Engineer: The target is flagellar assembly factor FliW from Carboxydothermus hydrogenoformans: MFILRLFSPAFGEIEADESQIFSFPEGLPGFSHLKKFLLIRHRDNSPFFFLIAIDEPEIYFILIEPSRLLADYHVELSCEQQGLLHLSEETPVLSLNIVRIPPEAKEMIINLKAPVVFNLQEKIARQIILDADYPVRYPIPLSKVKEKADAGTK

The starting antibody Fv, numbered sequentially along each chain, is: VH: QVQLVQPGAEVKKPGTSVKLSCKASGGTFSNYAMHWVRQAPGQGLEWIGEIIPIFGTANYNQKFQGRATLTVDKSTSTAYMELSSLRSEDTAVYYCAREEWYYGSGSYYGMDVWGQGTLLTVSS VL: DIVMTQSPDSLAMSLGERVTLNCKASQSVDSYVSWYQQKPGQSPKLLIYDASNRATGVPDRFSGSGSATDFTLTISSVQAEDVADYHCQQYYSTPWTFGQGTKLEIK

This is the structural model for those sequences.
């Protein structure tokens, strides 16, 4: 097992193992040259994750798992999209959404139209544009997340 | 290094339509929202709408819903705004402006690059 | 629609003075406010985004502050090249709206 070490201006020195590294064969929109990302959960009770570019670690994204916050949000992949991610019925999958949280903001903006879908077995991922008519800019209160996190804090 | 190039002027008669162009150069086109903003003589700025090329979605100011149509030609990196049923009060400078709308640690919601504007004059 | 109201409508300042421009939203827009500088005959230029972040290449004398409904743009020491119209803009909710502008002149 290899231990990855890198420096990020936002996170300082990071130590992670190879199991946290995902290949993005087509990168992310606007960052097609970034093919490998480190996925880190913010903390055990947090729905937040960080996705950090390994080759340019000053570039990172904040992700959230929407399932407990948005009961009616469903990620449905086409057969083609499932094929691009090497998915079968039994493949473990994680779906996360990119969020934007300006300094001192009380609401975050979540992109519900285009989740990042991770094949946890093969360690590949892609940002997928859903067929369903979800908004690209969806505001959600940070207090909704904090109420859930307070149950596990301490 | 990124530039948005617009024609300088257009003159149209009331009741007609116009299709204004905005050509992007020096950067990737697909990771930006393209906004259209107008400014009547001596007046403030008015947002017409946005198009987000990667998602193929457009959102309009309700004031222009049904008259304005935003499109993109990805192959030429050109955004277009068509405005129909022109009136004299549509006389204004029409700007295109880009926004890097949700990616990256910098988190931009500012319109950071603007075209020089097209002066549309609507008169008989 | 969220109305952005700027004050004053215009002002004339001496070089080196501190300038404060105000922008008030008709409802909370959180921190989703930007400021633009528009010099005579030119297109707008982004100065501030997310209420307080300076855009790339913007001089340190420009700063933004505020949240919810009340926002300010401050120029700590006005220069001759700062003669322009200044616009605030909210991007919290569509349609995105601008203030009517504040004209800054050098006396």

Analyst: Every structure and binding outcome here is a computed prediction, not a measurement.

Engineer: With H: and L: marking the heavy and light chains, and target residues unprefixed, does H:N31D/H:W101Y undermine what the starting design does well?

Analyst: Yes, predicted binding slips slightly, so the starting design stays. In CDR-H1, H:D31 keeps the contact with G30, hydrogen-bonds to its backbone and reaches P29. In CDR-H3, however, the smaller H:Y101 loses the tryptophan's contacts with V136 and R137, and H:S105 loses its hydrogen bond to the E58 backbone. Those losses may outweigh the gain.

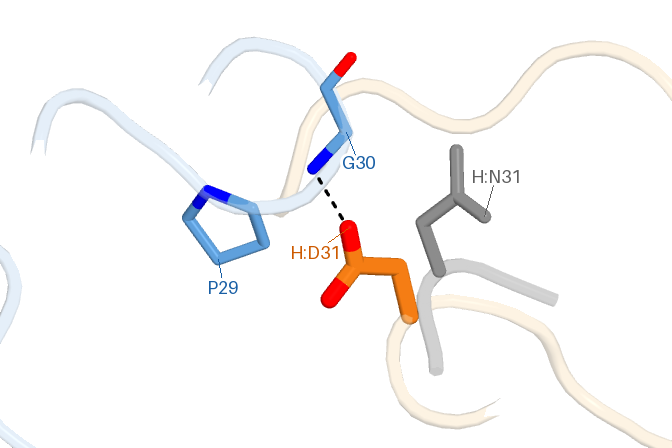
H:N31D beside P29 and G30, with the old side chain gray, the new one orange and target residues blue. In every panel, a dashed line is a polar contact in that particular model; the description keeps to bonds found in a majority of the models.

Engineer: Assuming the H:F55Y/H:W101Y variant were built, would it beat the starting design?

Analyst: Most likely, yes, by the predictions, and both changes carry forward. In CDR-H2, H:Y55 keeps the ring's contacts with A114, I129 and V136, adds K113 and hydrogen-bonds to N111. Tyrosine plausibly suits this nonpolar patch with a polar edge. H:Y101 touches V136 but gives up R137, so the new hydroxyl looks the likelier source of the gain, though it isn't isolated.

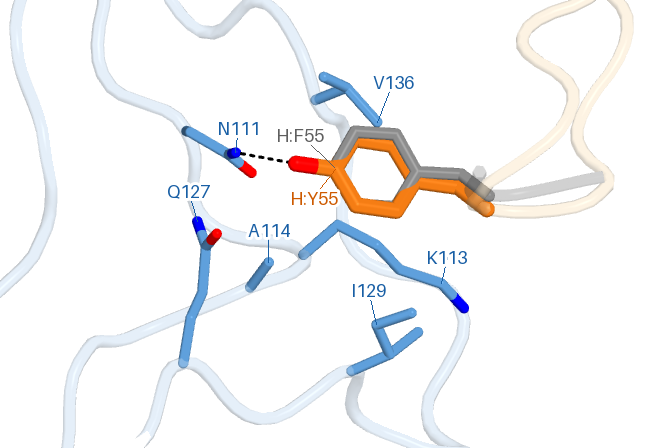
H:F55Y among target residues N111, K113, A114, I129 and V136.

Engineer: Evaluate H:Y109W: better binder, worse binder, or equivalent?

Analyst: Equivalent in the model, so it isn't kept. H:Y109 in CDR-H3 rests against R100, whereas the tryptophan finds no stable partner. Elsewhere, H:Y102 gains F31 and F61 and H:Y103 hydrogen-bonds to R137, while H:N31 leaves G30 and H:Y55 leaves K113. The shifts seem to cancel.

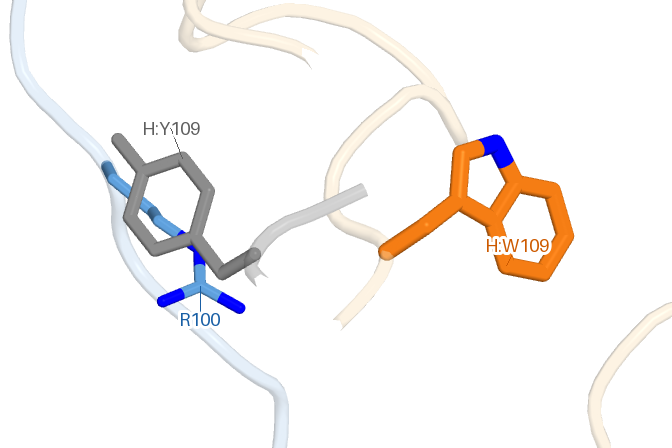
H:Y109W with target residue R100.

Engineer: Does H:Y55F/H:Y102W undermine the best design so far?

Analyst: No, it is predicted to keep pace, without replacing it. H:F55 loses the N111 hydrogen bond and the K113 contact but picks up Q127. In CDR-H3, H:Y102 only grazes R137, while H:W102 lies against I98, N111 and V136. The larger ring may make up for the missing hydroxyl.

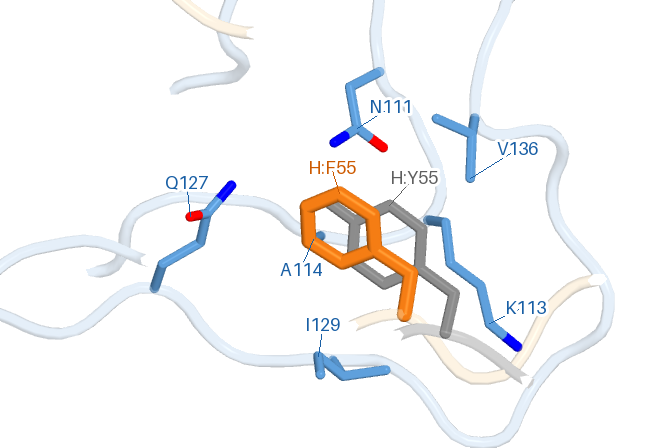
H:Y55F with target residues N111, K113, A114, Q127, I129 and V136.

Engineer: If H:N31S/H:Y55F/H:Y102W were built, would it bind better than the best design so far?

Analyst: Probably not; they are modelled as even, and nothing carries forward. The shorter H:S31 lets go of P29 and G30, H:F55 again trades N111 and K113 for Q127, and H:W102 now meets I98, V99 and R100. Adding the serine leaves the previous variant's outcome unchanged, which suggests that the H:N31 contacts contribute little.

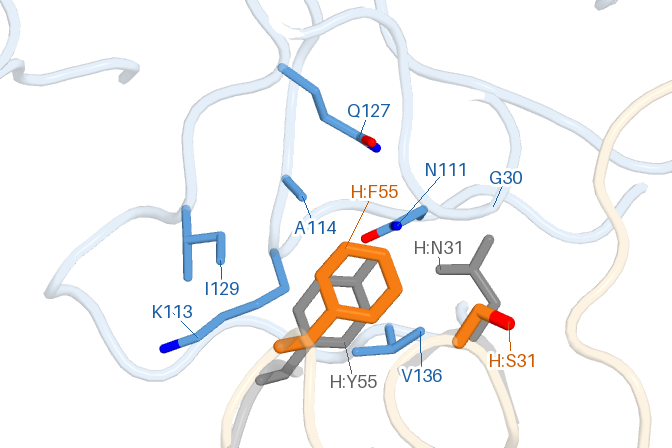
H:Y55F and H:N31S with target residues including G30, N111, Q127 and V136.

Engineer: How does H:I54F/H:Y55F rate: better, worse, or equivalent?

Analyst: A far worse binder, as computed, and it is dropped. H:I54 had been against P29, with H:Y55 on the patch around N111, but this variant has no reliable placement on the target, so contacts can't explain the result. Since H:Y55F is tolerated alongside other changes, I suspect the bulky ring at H:54 fits poorly.

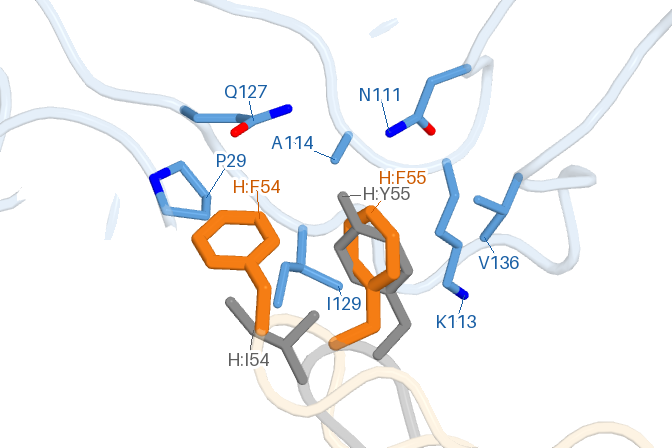
H:I54F and H:Y55F with target residues including P29, N111, I129 and V136.

Engineer: Does H:Y55F/H:N59D/H:N61A undermine what the best design so far does well?

Analyst: Yes, expected binding is weaker, so it is set aside. H:F55 gives up the N111 hydrogen bond, this time without H:W102 as possible compensation, and H:Y109 comes off R100. Neither H:59 in CDR-H2 nor H:61 in the framework holds a target contact before or after. They could act indirectly, so the cost can't be assigned to one change.

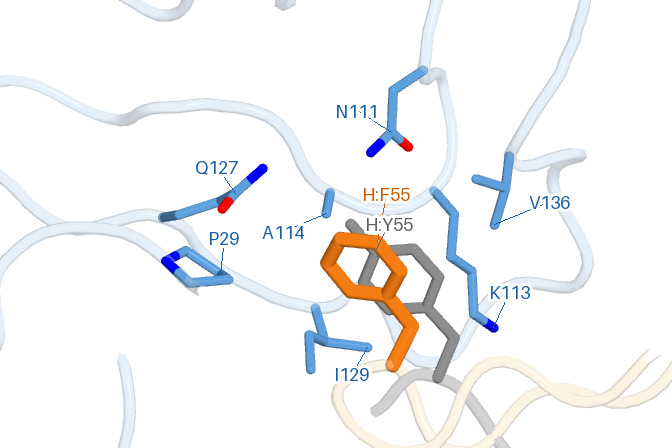
H:Y55F with target residues including N111, A114, Q127, I129 and V136.

Engineer: Assuming H:Y101M/H:Y103W/H:Y109W were built, would it beat the best design so far?

Analyst: Most likely, yes, by a large predicted margin, and all three CDR-H3 changes are kept. H:Y103 touched F61 and N111, whereas H:W103 spreads across I98, V99, R100, I109, I110, N111, V136 and R137. A broad indole can cover both aliphatic side chains and the flat faces of arginines. The flexible H:M101 meets R137 where tyrosine met V136, and H:W109 keeps the contact with R100. H:Y102 also gains F31 and F61, and H:S105 pairs backbone to backbone with Y60. The contacts point to H:W103, but the result belongs to the three together.

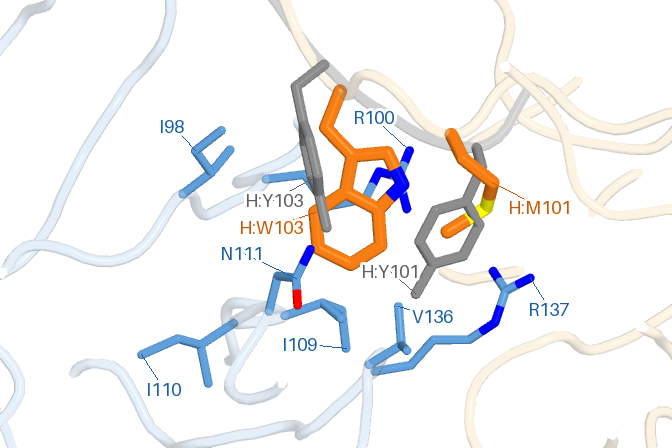
H:Y103W and H:Y101M among target residues I98, R100, I109, I110, N111, V136 and R137.

Engineer: Evaluate H:M34I/H:W109Y/L:T94Y: better binder, worse binder, or equivalent?

Analyst: Predicted to be equivalent, so the design stays as it is. In CDR-L3, L:Y94 hydrogen-bonds to R137, where the shorter threonine had no lasting contact. H:34 in CDR-H1 is off the interface either way, and H:Y109 still leans on R100. H:T57 gains K113, but H:Y102 loses F61 and H:W103 loses I110, perhaps offsetting the additions.

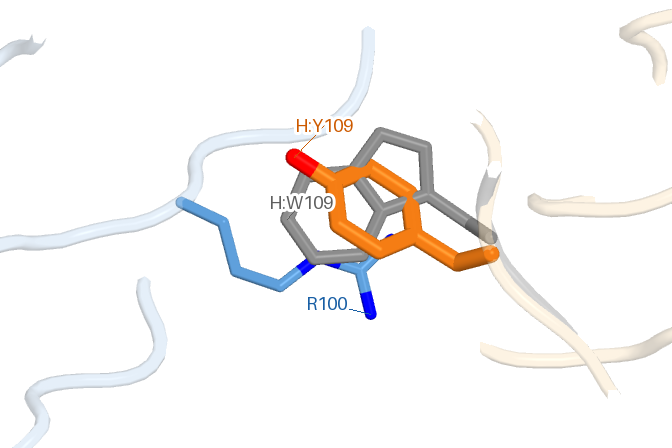
H:W109Y with target residue R100.

Engineer: Does L:D50M undermine the best design so far?

Analyst: Yes, modelled binding falls sharply, and the aspartate stays. L:D50 in CDR-L2 forms a salt bridge with R100 and touches P102. Methionine keeps P102 but cannot pair with the charge. H:E99 takes up a bridge to R100, while H:Y55 loses K113 and I129 and H:Y102 loses F61. This single change suggests that R100 needs its acidic partner at this particular position.

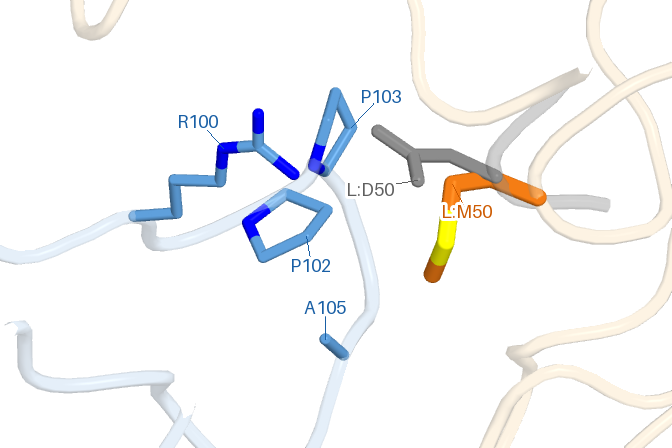
L:D50M with target residues R100, P102, P103 and A105.

Engineer: Would H:Y108T/H:W109Y/L:S31R, if built, outdo the best design so far?

Analyst: Probably not; the prediction has them level, and it isn't adopted. In CDR-L1, L:S31 only brushes P103, E104 and A105, while the longer arginine hydrogen-bonds to the P103 backbone and lies along the other two. H:Y109 keeps R100 and adds a hydrogen bond to R137, H:108 engages nothing steadily in either form, and H:I54 loses P29. New hydrogen bonds may gain little when they replace bonds to water.

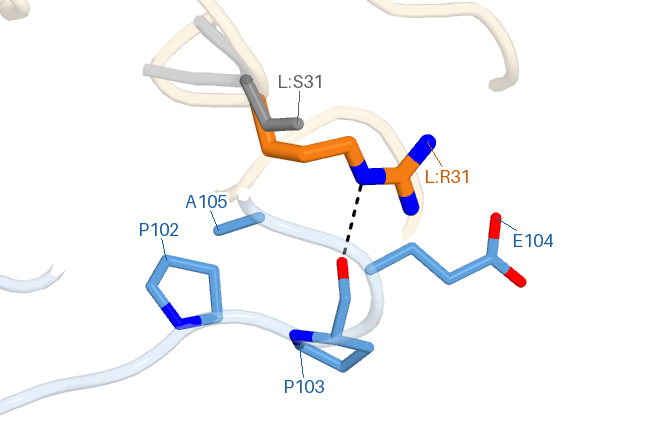
L:S31R beside target residues P102, P103, E104 and A105.

Engineer: Is H:N31D/H:Y102H/L:N53K better, worse, or equivalent?

Analyst: Equivalent in computed binding, so none of it is kept. H:D31 retains the asparagine's hydrogen bond to the G30 backbone and adds P29. In CDR-L2, L:K53 settles against P103, which asparagine hardly reached. The smaller H:H102 holds F31 but loses F61. These modest gains and losses appear to balance.

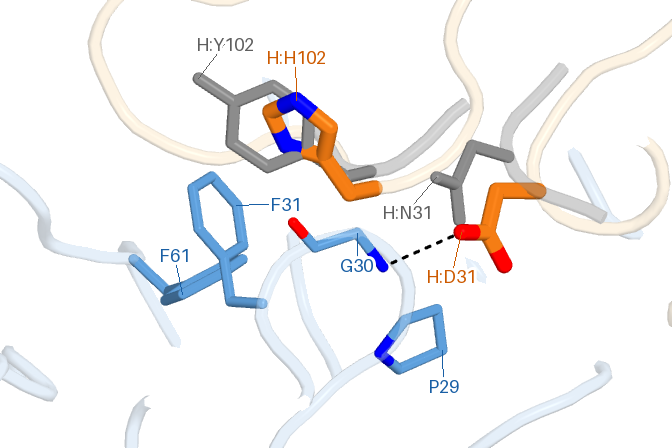
H:Y102H and H:N31D with target residues P29, G30, F31 and F61.

Engineer: Does H:M34I/L:T94Y undermine what the best design so far does well?

Analyst: No, it builds on it, with better predicted binding, and both changes carry forward. Their own contacts explain little: H:34 remains off the interface, and L:94 goes from no stable contact to skimming R137. The benefit may be indirect, as H:T57 gains K113 and V136 and the H:S107 backbone hydrogen-bonds to R100, although H:W103 loses R137. The same pair only breaks even when H:W109Y accompanies it, so tryptophan at H:109 seems preferable in this setting.

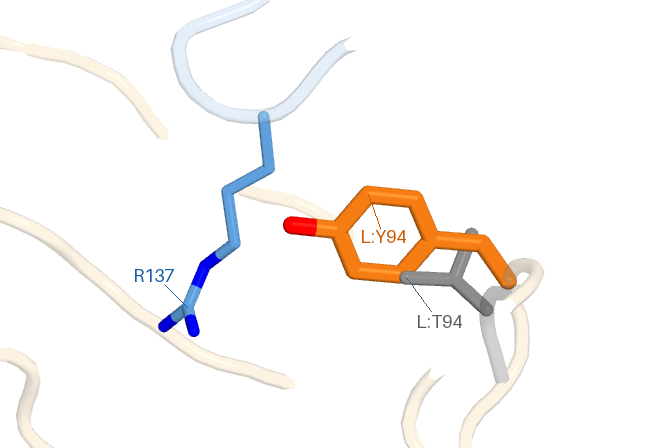
L:T94Y with target residue R137.

Engineer: Assuming L:W96K were built, would it beat the best design so far?

Analyst: Probably not; they are expected to be even, so the tryptophan stays. L:W96 in CDR-L3 lies against R137. Lysine puts a positive charge near that arginine, and the salt bridge from H:E50 to R137 disappears. H:W103 regains R137, but the contacts don't really explain why such unfavorable chemistry costs so little.

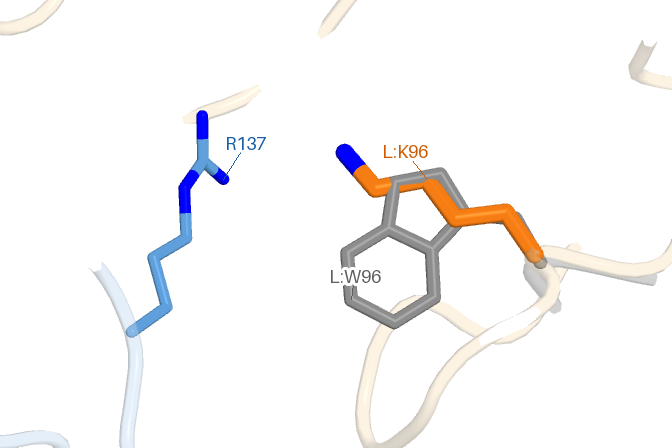
L:W96K with target residue R137.

Engineer: Which design is best overall?

Analyst: The one carrying H:M34I/H:F55Y/H:W101M/H:Y103W/H:Y109W/L:T94Y, which has a confidently modelled interface and is predicted to bind far better than the start: VH: QVQLVQPGAEVKKPGTSVKLSCKASGGTFSNYAIHWVRQAPGQGLEWIGEIIPIYGTANYNQKFQGRATLTVDKSTSTAYMELSSLRSEDTAVYYCAREEMYWGSGSYWGMDVWGQGTLLTVSS VL: DIVMTQSPDSLAMSLGERVTLNCKASQSVDSYVSWYQQKPGQSPKLLIYDASNRATGVPDRFSGSGSATDFTLTISSVQAEDVADYHCQQYYSYPWTFGQGTKLEIK

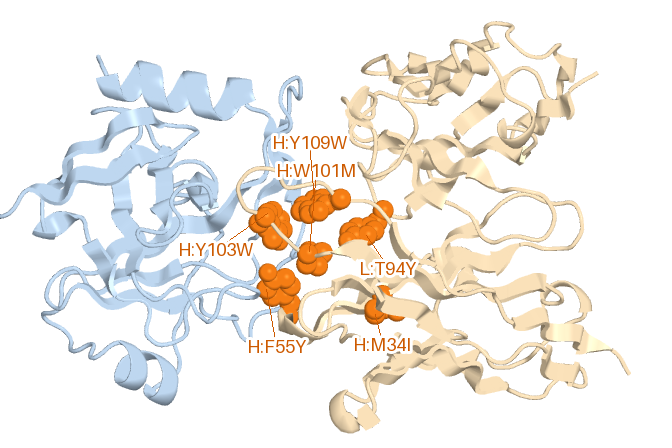
The whole final complex, with the target pale blue, the binder pale orange and side chains that differ from the start as orange spheres.

Engineer: What does this target want from a binder?

Analyst: The predictions favor broad aromatic coverage of the surface around I98, I109 and V136, supplied by H:W103 in company with H:M101 and H:W109. They also favor tyrosine at H:55, combining nonpolar packing with a hydrogen bond to N111, and an acid at L:50 facing R100. H:I34 and L:Y94 help as a pair when H:W109 is present.

In the final model, H:E50 and H:E99 pair with R137, H:S105 binds the Y60 backbone, and L:D30, L:Y32 and L:Y92 hold the stretch around E107, though no variant changes those residues. H:31, H:102 and L:96 appear more tolerant, and extra contacts near P103 bring no evident gain. The changes to avoid are removing the charge at L:50 and placing phenylalanines at both H:54 and H:55, with a smaller predicted penalty for H:Y55F/H:N59D/H:N61A.